User: How does a nanobody grip a site that mixes exposed strand backbone, charged side chains and a little hydrophobic surface? The target is a DUF4286 domain-containing protein from Xanthomonadales.

Target: MSAGVVYEVNLDLDAAIADDYRAWLGPHTREILALPGFLEARIHTQLDPPAEPGRVRLSVRYRLDRQESLDAYVRDHAPRMRADAVARFGDRFSATRRVLRED

Starting nanobody: QVQLQESGGGLVQAGGSLRLSCTTSGFTLSRYAMSWFRQAPGEEREFVGAINGDDGRTDYADSVKGRFTISRDNAKNTFYLQMNSLKTEDTAVYYCAKSNETDFYDDEEWYAYWGQGTQVTVSS

Folding the sequences together gives this model.
Amino acid sequence: MSAGVVYEVNLDLDAAIADDYRAWLGPHTREILALPGFLEARIHTQLDPPAEPGRVRLSVRYRLDRQESLDAYVRDHAPRMRADAVARFGDRFSATRRVLRED
Amino acid sequence: QVQLQESGGGLVQAGGSLRLSCTTSGFTLSRYAMSWFRQAPGEEREFVGAINGDDGRTDYADSVKGRFTISRDNAKNTFYLQMNSLKTEDTAVYYCAKSNETDFYDDEEWYAYWGQGTQVTVSS
């Protein structure tokens, strides 16, 4: 049984901090990619629908080997990772998340 | 700078109603999930209800469902809790909380910003 999962983090950024956010996001995603069960991480800029004026939308897609690896991340690491983003960028970003099963 | 200020608490008889307000500043209210939590003396803080950013979907703890209603006025930067059919077990300090998420969660760890709370006391 090799049902992989995709953990998608969709970000809406104040355009004024978007370059700083991208610079932070690279090392951030590489740190996460080193955790057990993370296979791949890709960062995308959303083109359509377009971000609202003054905003930038990014999508980070993490591919994991299985749901249990994501559950462990959410339990053991995610609170700190969210706190790091809030400490650095405050209210200048928002996030939504989806979990998808690979078919 | 994110600021949250609760108001509207007070003493009310069982069966009565109160409306709590959370006046917000320093962020765009419609972008973020907002929640009400409450804490009775000697107890842990418990989820009361929440509203999503963007689509404005709401949800409530089972203990208040049908009696409490959450709303927001984005133009006034104010987030509300309408409490009806109050019971003595609703006595608590009520807190508003802001997440950086657009979708709400019922666990307080998802909320980075909190007001100082407003006391609600329901007498028999």
């Amino acid at each position: 049984m090799s049902a992989g999962v995709v953990y998608e983090v969709n970000l809406d950024l104040d355009a004024a901090i978007a370059d700083d956010y991208r610079a932070w996001l690279g090392p951030h995603t590489r740190e996460i990619l080193a955790l057990p069960g993370f296979l791949e991480a890709r960062i995308h800029t959303q083109l359509d629908p377009p971000a609202e004026p003054g905003r930038v939308r990014l999508s980070v897609r993490y591919r994991l080997d299985r749901q249990e690896s994501l559950d462990a991340y959410v339990r053991d690491h995610a609170p700190r990772m969210r706190a790091d983003a809030v400490a650095r960028f405050g209210d200048r970003f928002s996030a939504t998340r989806r979990v998808l099963r690979e078919d | 700078q994110v600021q949250l200020q609760e108001s509207g608490g007070g003493l009310v008889q069982a069966g009565g109603s109160l409306r709590l307000s959370c006046t917000t500043s320093g962020f765009t209210l419609s972008r973020y999930a907002m929640s009400w939590f409450r804490q009775a003396p000697g107890e842990e803080r418990e989820f009361v209800g929440a509203i999503n950013g963007d689509d404005g979907r709401t949800d409530y703890a089972d203990s208040v469902k049908g009696r409490f209603t959450i709303s927001r006025d984005n133009a006034k930067n104010t987030f509300y809790l309408q409490m009806n059919s109050l019971k003595t077990e609703d006595t608590a300090v009520y807190y508003c909380a802001k997440s950086n998420e657009t979708d709400f969660y019922d666990d307080e760890e998802w909320y980075a910003y909190w007001g100082q709370g407003t006391q609600v006391t329901v007498s028999s």

Advisor: It has to replace the water around those polar groups with suitable partners. Every structure and binding outcome here is computed by a model, with nothing measured in a lab. Numbering runs sequentially along each chain, not by an antibody scheme. Each step starts from the incumbent, the best design so far.

User: What do G26K, R31F and Y113W do?

Advisor: Predicted binding is far weaker. In CDR1, Arg31 has a salt bridge to target Asp12, which phenylalanine cannot make, while the binder's Gly26 and Tyr113 only graze the site. The variant has no reliable placement, so the cause is uncertain.

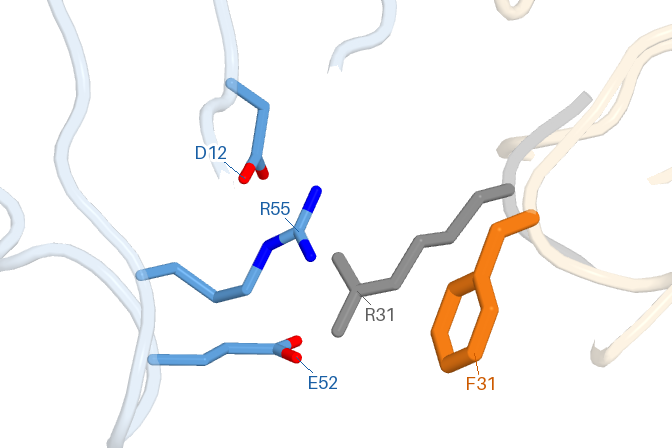
R31F laid onto the earlier pose, with the old side chain gray, the new one orange and target Asp12, Glu52 and Arg55 blue. In every panel, a dashed line is a polar contact in that particular model; the text counts only contacts that most of the models share.

User: And E109G, in CDR3?

Advisor: It is predicted to bind more tightly and becomes the incumbent. Glutamate rests against target Pro79 and pairs with target Arg82, whereas glycine hydrogen-bonds to that arginine through its backbone. These contacts don't readily explain the gain.

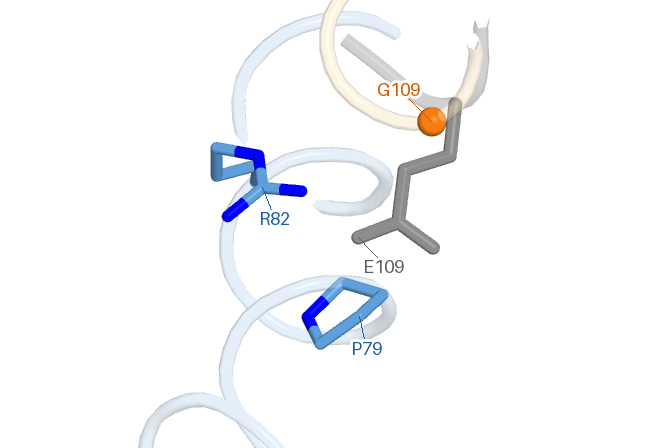
E109G beside target Pro79 and Arg82.

User: What about E101D, T102L and Y105W?

Advisor: The design is far less likely to bind, by the model, and finds no settled position. In CDR3, Glu101 pairs with target Arg97, Thr102 bonds backbone to backbone with target Ala95, and Tyr105 is peripheral. Aspartate may be too short, but no change is isolated.

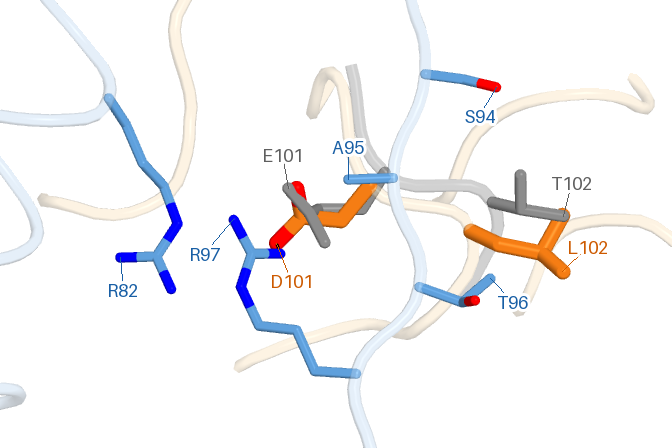
E101D and T102L near target Ala95, Thr96 and Arg97.

User: K98H, N100F and T102K?

Advisor: Predicted binding is much weaker, and the new contacts are uncertain. The binder's Lys98 hardly reaches the site, but its Asn100 hydrogen-bonds to the backbone of target Gly90 and Phe93. Phenylalanine's side chain cannot, which may contribute.

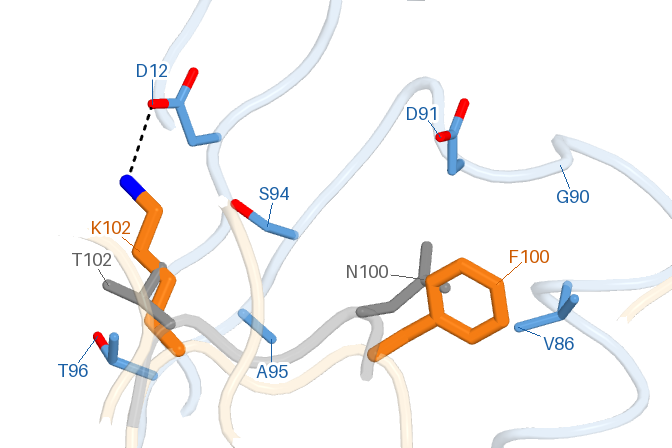
N100F and T102K near target Gly90, Ala95 and Thr96.

User: How about R31H, Y32F and E101D?

Advisor: This is predicted to bind far more weakly, with no dependable pose. The binder's Tyr32 hydrogen-bonds to the backbone of target Asp91 and Phe93. Removing its hydroxyl while altering two salt-bridging residues plausibly disrupts too much polar pairing.

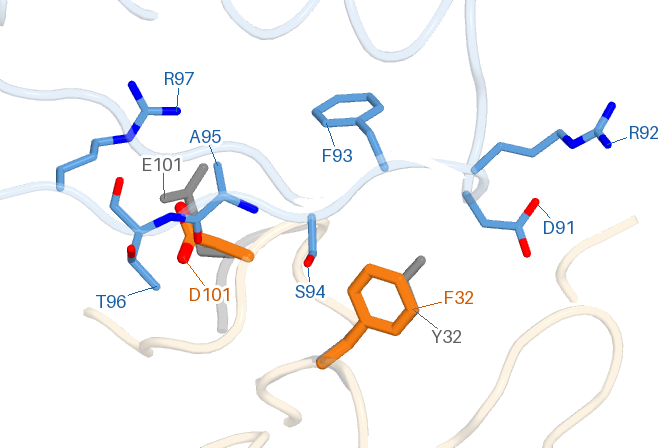
E101D and Y32F laid onto the earlier pose, near target Asp91, Phe93 and Arg97.

User: G26S, R31K and E101R?

Advisor: By the model, binding is far less likely. Lysine keeps the charge at binder position 31, but Arg101 puts a positive charge where target Arg97 had a negative partner. Repulsion is only an inference, since no trustworthy complex emerges.

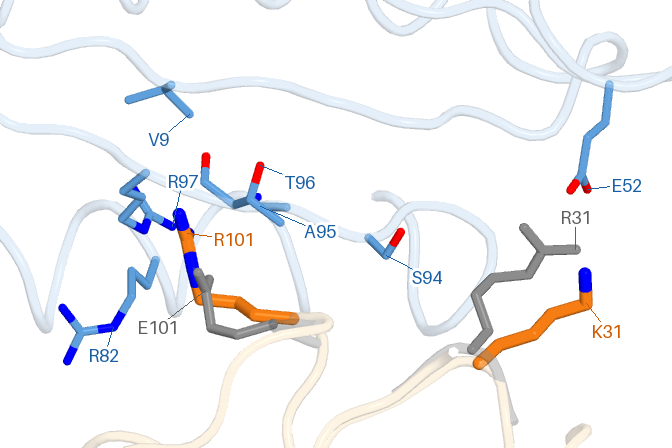
E101R and R31K laid onto the earlier pose, near target Glu52, Arg82 and Arg97.

User: What does G26R do alone?

Advisor: Predicted binding is about the same, so the incumbent stays. Either residue merely brushes target Asp91, and the binder's Arg31 stops leaning on target Ser94.

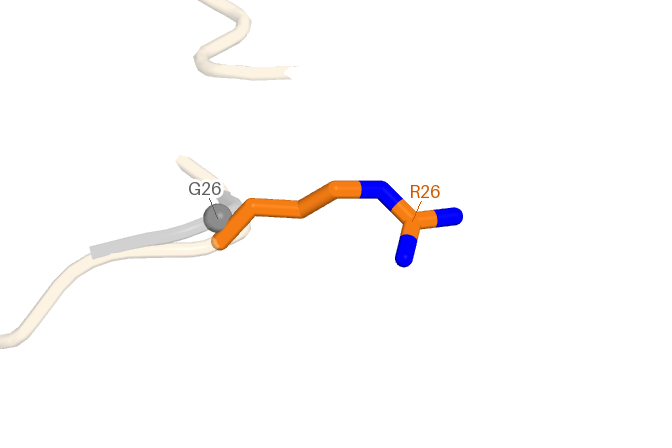
G26R, with no target residue close enough to draw.

User: R31L, E101Q and Y113K?

Advisor: Predicted binding is far weaker, with no clear docking position. The binder gives up the charges that pair with target Asp12 and Arg97, plus a ring resting on target Val86. Any of these could matter.

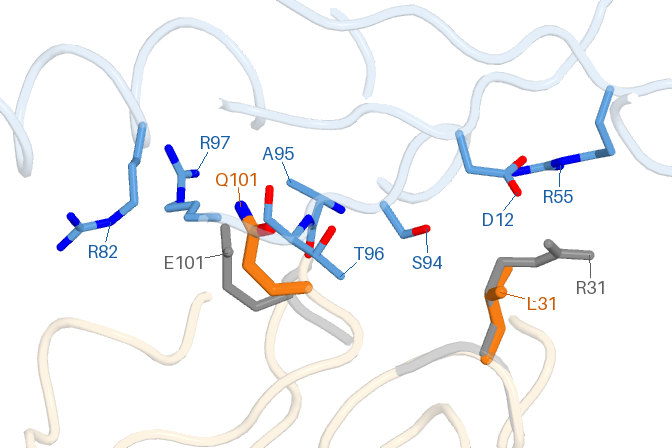
R31L and E101Q laid onto the earlier pose, near target Asp12, Arg55 and Arg97.

User: G26R, Y32H and G109E?

Advisor: The design is predicted to bind far more tightly, and all three changes carry forward. Its His32 sits against target Asp91 and Ser94, keeping a hydrogen bond to target Phe93's backbone, and Glu109 regains its salt bridge. Target Asp91 also gains a salt bridge from the binder's Lys98 and a bond to its backbone from the binder's Tyr113. Surrounding that aspartate may outweigh placing Arg26 near the like charge of target Arg92, though no single change can take the credit.

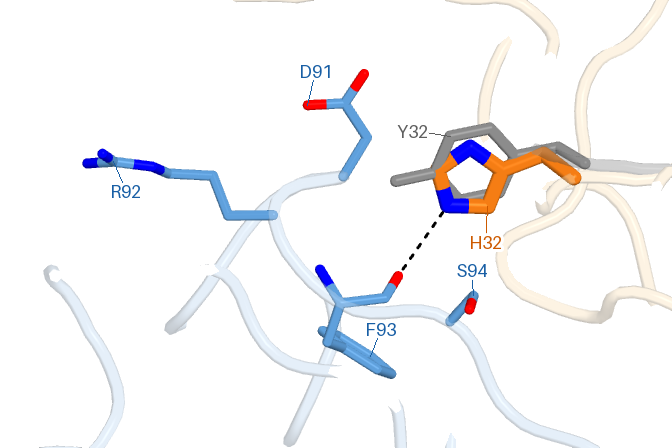
Y32H beside target Asp91, Arg92, Phe93 and Ser94.

User: What about R31Q, N100I and W110Q?

Advisor: Binding is much less likely, by the model. Gln31 makes hydrogen bonds where arginine had salt bridges to target Asp12 and Glu52. Ile100 adds packing but loses the bonds to the backbone of target Gly90 and Phe93. Gln110 scarcely meets target Arg82 and Arg97, which tryptophan lay against, and Arg82 switches from the binder's Glu109 to Glu101. The new contacts apparently cannot offset the losses.

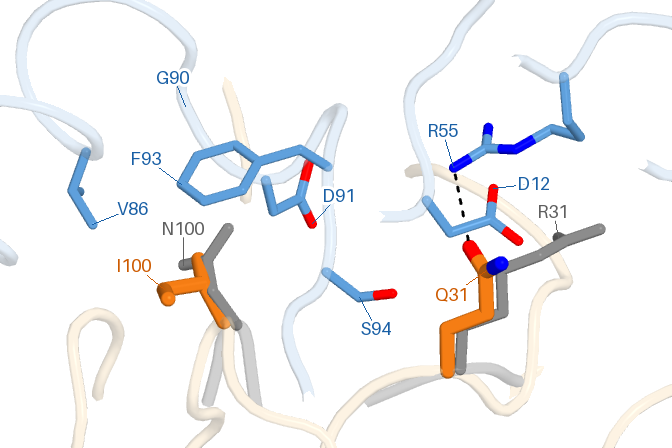
N100I and R31Q near target Asp12, Arg55, Val86 and Phe93.

User: And E109D?

Advisor: Predicted binding is essentially unchanged, and Glu109 stays. A backbone hydrogen bond replaces the salt bridge to target Arg82, suggesting that this bridge is dispensable.

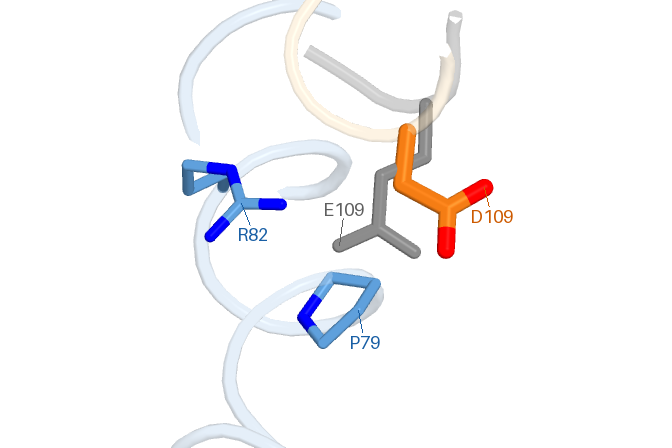
E109D beside target Pro79 and Arg82.

User: R31N, N100I and T102W?

Advisor: The variant is predicted to bind much more weakly and cannot be placed reliably. The binder loses Arg31's charge and Asn100's amide while adding bulk beside target Thr96, and these effects cannot be separated.

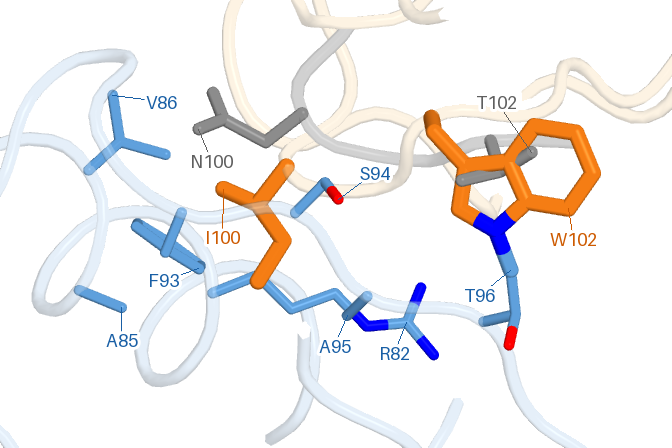
N100I and T102W near target Val86, Phe93 and Thr96.

User: T102L, D103N and A112P?

Advisor: Predicted binding is stronger, making this the incumbent. Like their predecessors, Leu102 holds target Ala95 and Thr96, Asn103 skims Thr96, and Pro112 rests on target Val86. The binder's Arg31 gains a backbone hydrogen bond to target Ser94. Leucine may pack better or proline may stiffen CDR3, but the contacts don't settle it.

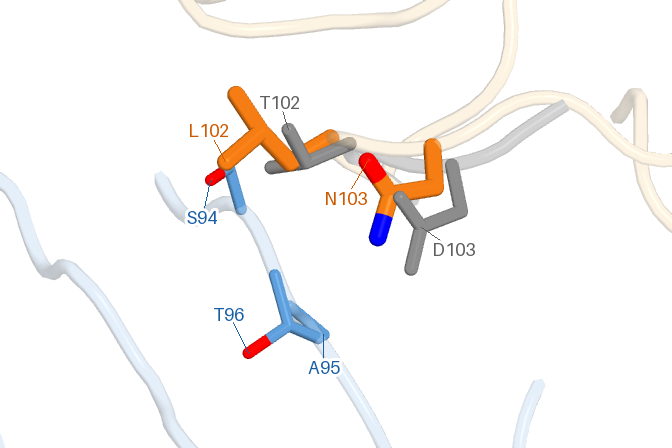
T102L and D103N beside target Ser94, Ala95 and Thr96.

User: How do E101Q, L102V and N103Y fare?

Advisor: The model makes binding far less likely and offers no firm pose. Glutamine resembles glutamate but cannot form the salt bridge to target Arg97. That is a plausible cause, though both changes near target Thr96 could contribute.

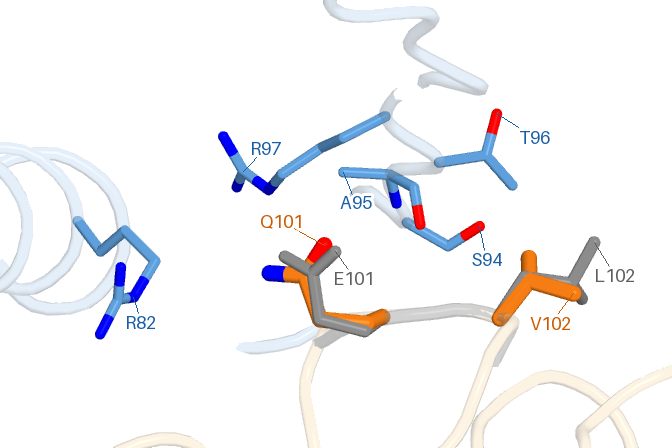
E101Q and L102V laid onto the earlier pose, near target Ala95, Thr96 and Arg97.

User: E101Y by itself?

Advisor: It is predicted to bind more weakly. Tyrosine still lies against target Ala95 and Arg97 and also reaches target Arg82, while the binder's Tyr105 gains a hydrogen bond to Arg97. But the salt bridge goes, as does the bond from the binder's Arg31 to target Ser94. This isolated change suggests that charge serves better here than extra packing.

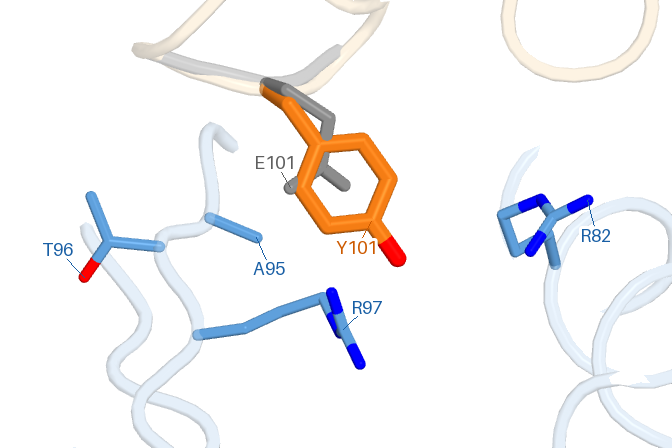
E101Y among target Arg82, Ala95, Thr96 and Arg97.

User: R26G, H32F and P112D?

Advisor: Predicted binding is far weaker. Packing increases, including Phe32 against target Phe93, but target Asp91 loses its bonds with the binder's Lys98 and Tyr113. Asp112 also sets a charge against hydrophobic target Val86. Either could be costly.

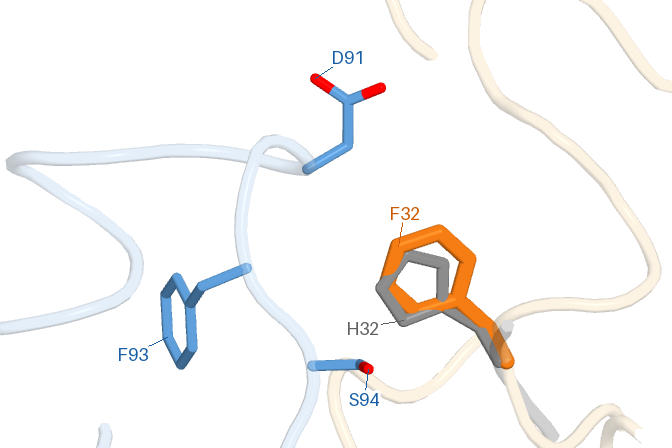
H32F beside target Asp91, Phe93 and Ser94.

User: E101A, L102N and Y105F?

Advisor: This design is much less likely to bind, by the model. Ala101 loses the salt bridge to target Arg97, and Phe105 makes no lasting contact. Asn102 keeps its backbone bond but no longer rests on target Thr96, so backbone pairing alone seems insufficient.

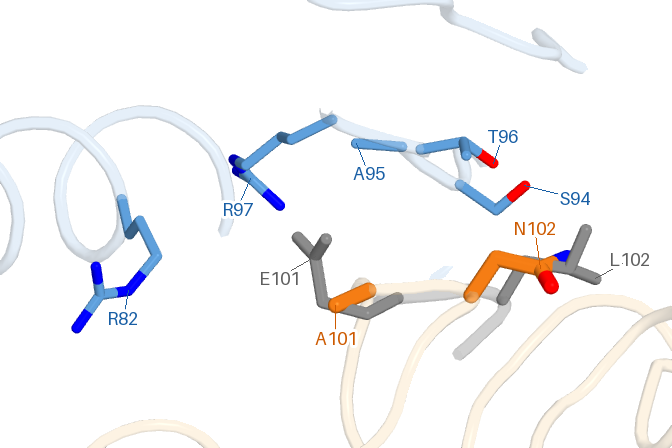
E101A and L102N near target Ala95, Thr96 and Arg97.

User: R26Q, R31Y and L102I?

Advisor: The variant is predicted to bind far more weakly. Gln26 is marginal and Ile102 keeps leucine's contacts, but Tyr31 loses arginine's links to target Glu52, Arg55 and Ser94. That points to position 31 without proving it.

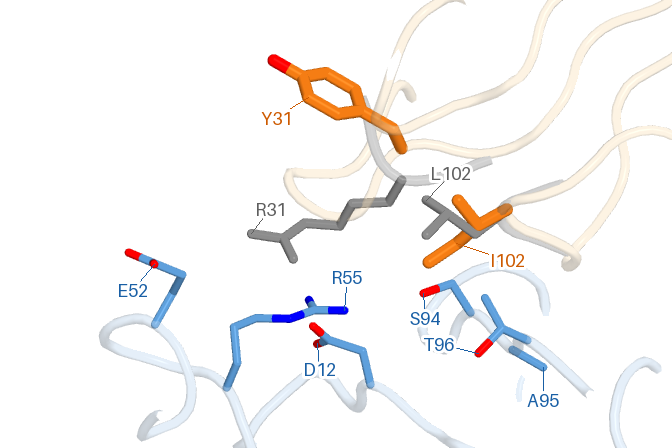
R31Y and L102I near target Glu52, Arg55, Ser94 and Thr96.

User: Which design is best overall, and what does this target want?

Advisor: The incumbent, with G26R, Y32H, T102L, D103N and A112P, is predicted to bind far more tightly than the start.

Final nanobody: QVQLQESGGGLVQAGGSLRLSCTTSRFTLSRHAMSWFRQAPGEEREFVGAINGDDGRTDYADSVKGRFTISRDNAKNTFYLQMNSLKTEDTAVYYCAKSNELNFYDDEEWYPYWGQGTQVTVSS

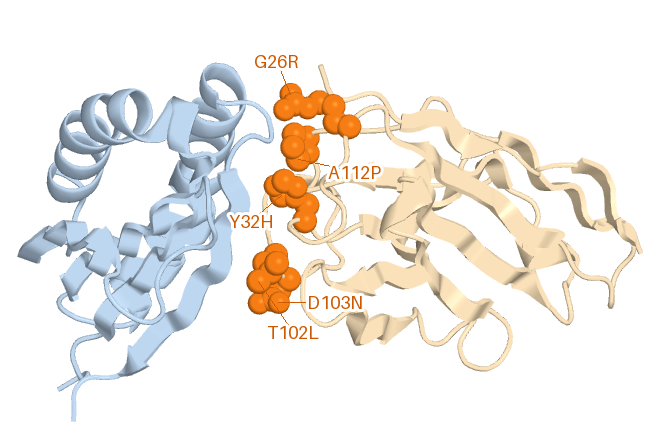
The final complex, target pale blue and binder pale orange, with side chains that differ from the start as orange spheres.

The predictions favor a CDR3 that pairs with the target strand at Ala95. Its Asn100 supplies an amide for the target backbone, Glu101 a negative charge for target Arg97, and Leu102 packing against target Thr96. They also favor the binder's Arg31 near target Glu52, and its His32, Lys98 and Tyr113 around target Asp91. The binder's Trp110 covers target Arg82 and Arg97, and its nonpolar Pro112 meets target Val86. Binder positions 26 and 109 tolerate some variety.

The predictions disfavor replacing the binder's Arg31, Asn100 or Glu101, though only Glu101 is changed in isolation. Above all, they argue against trading matched charges and hydrogen bonds for hydrophobic bulk.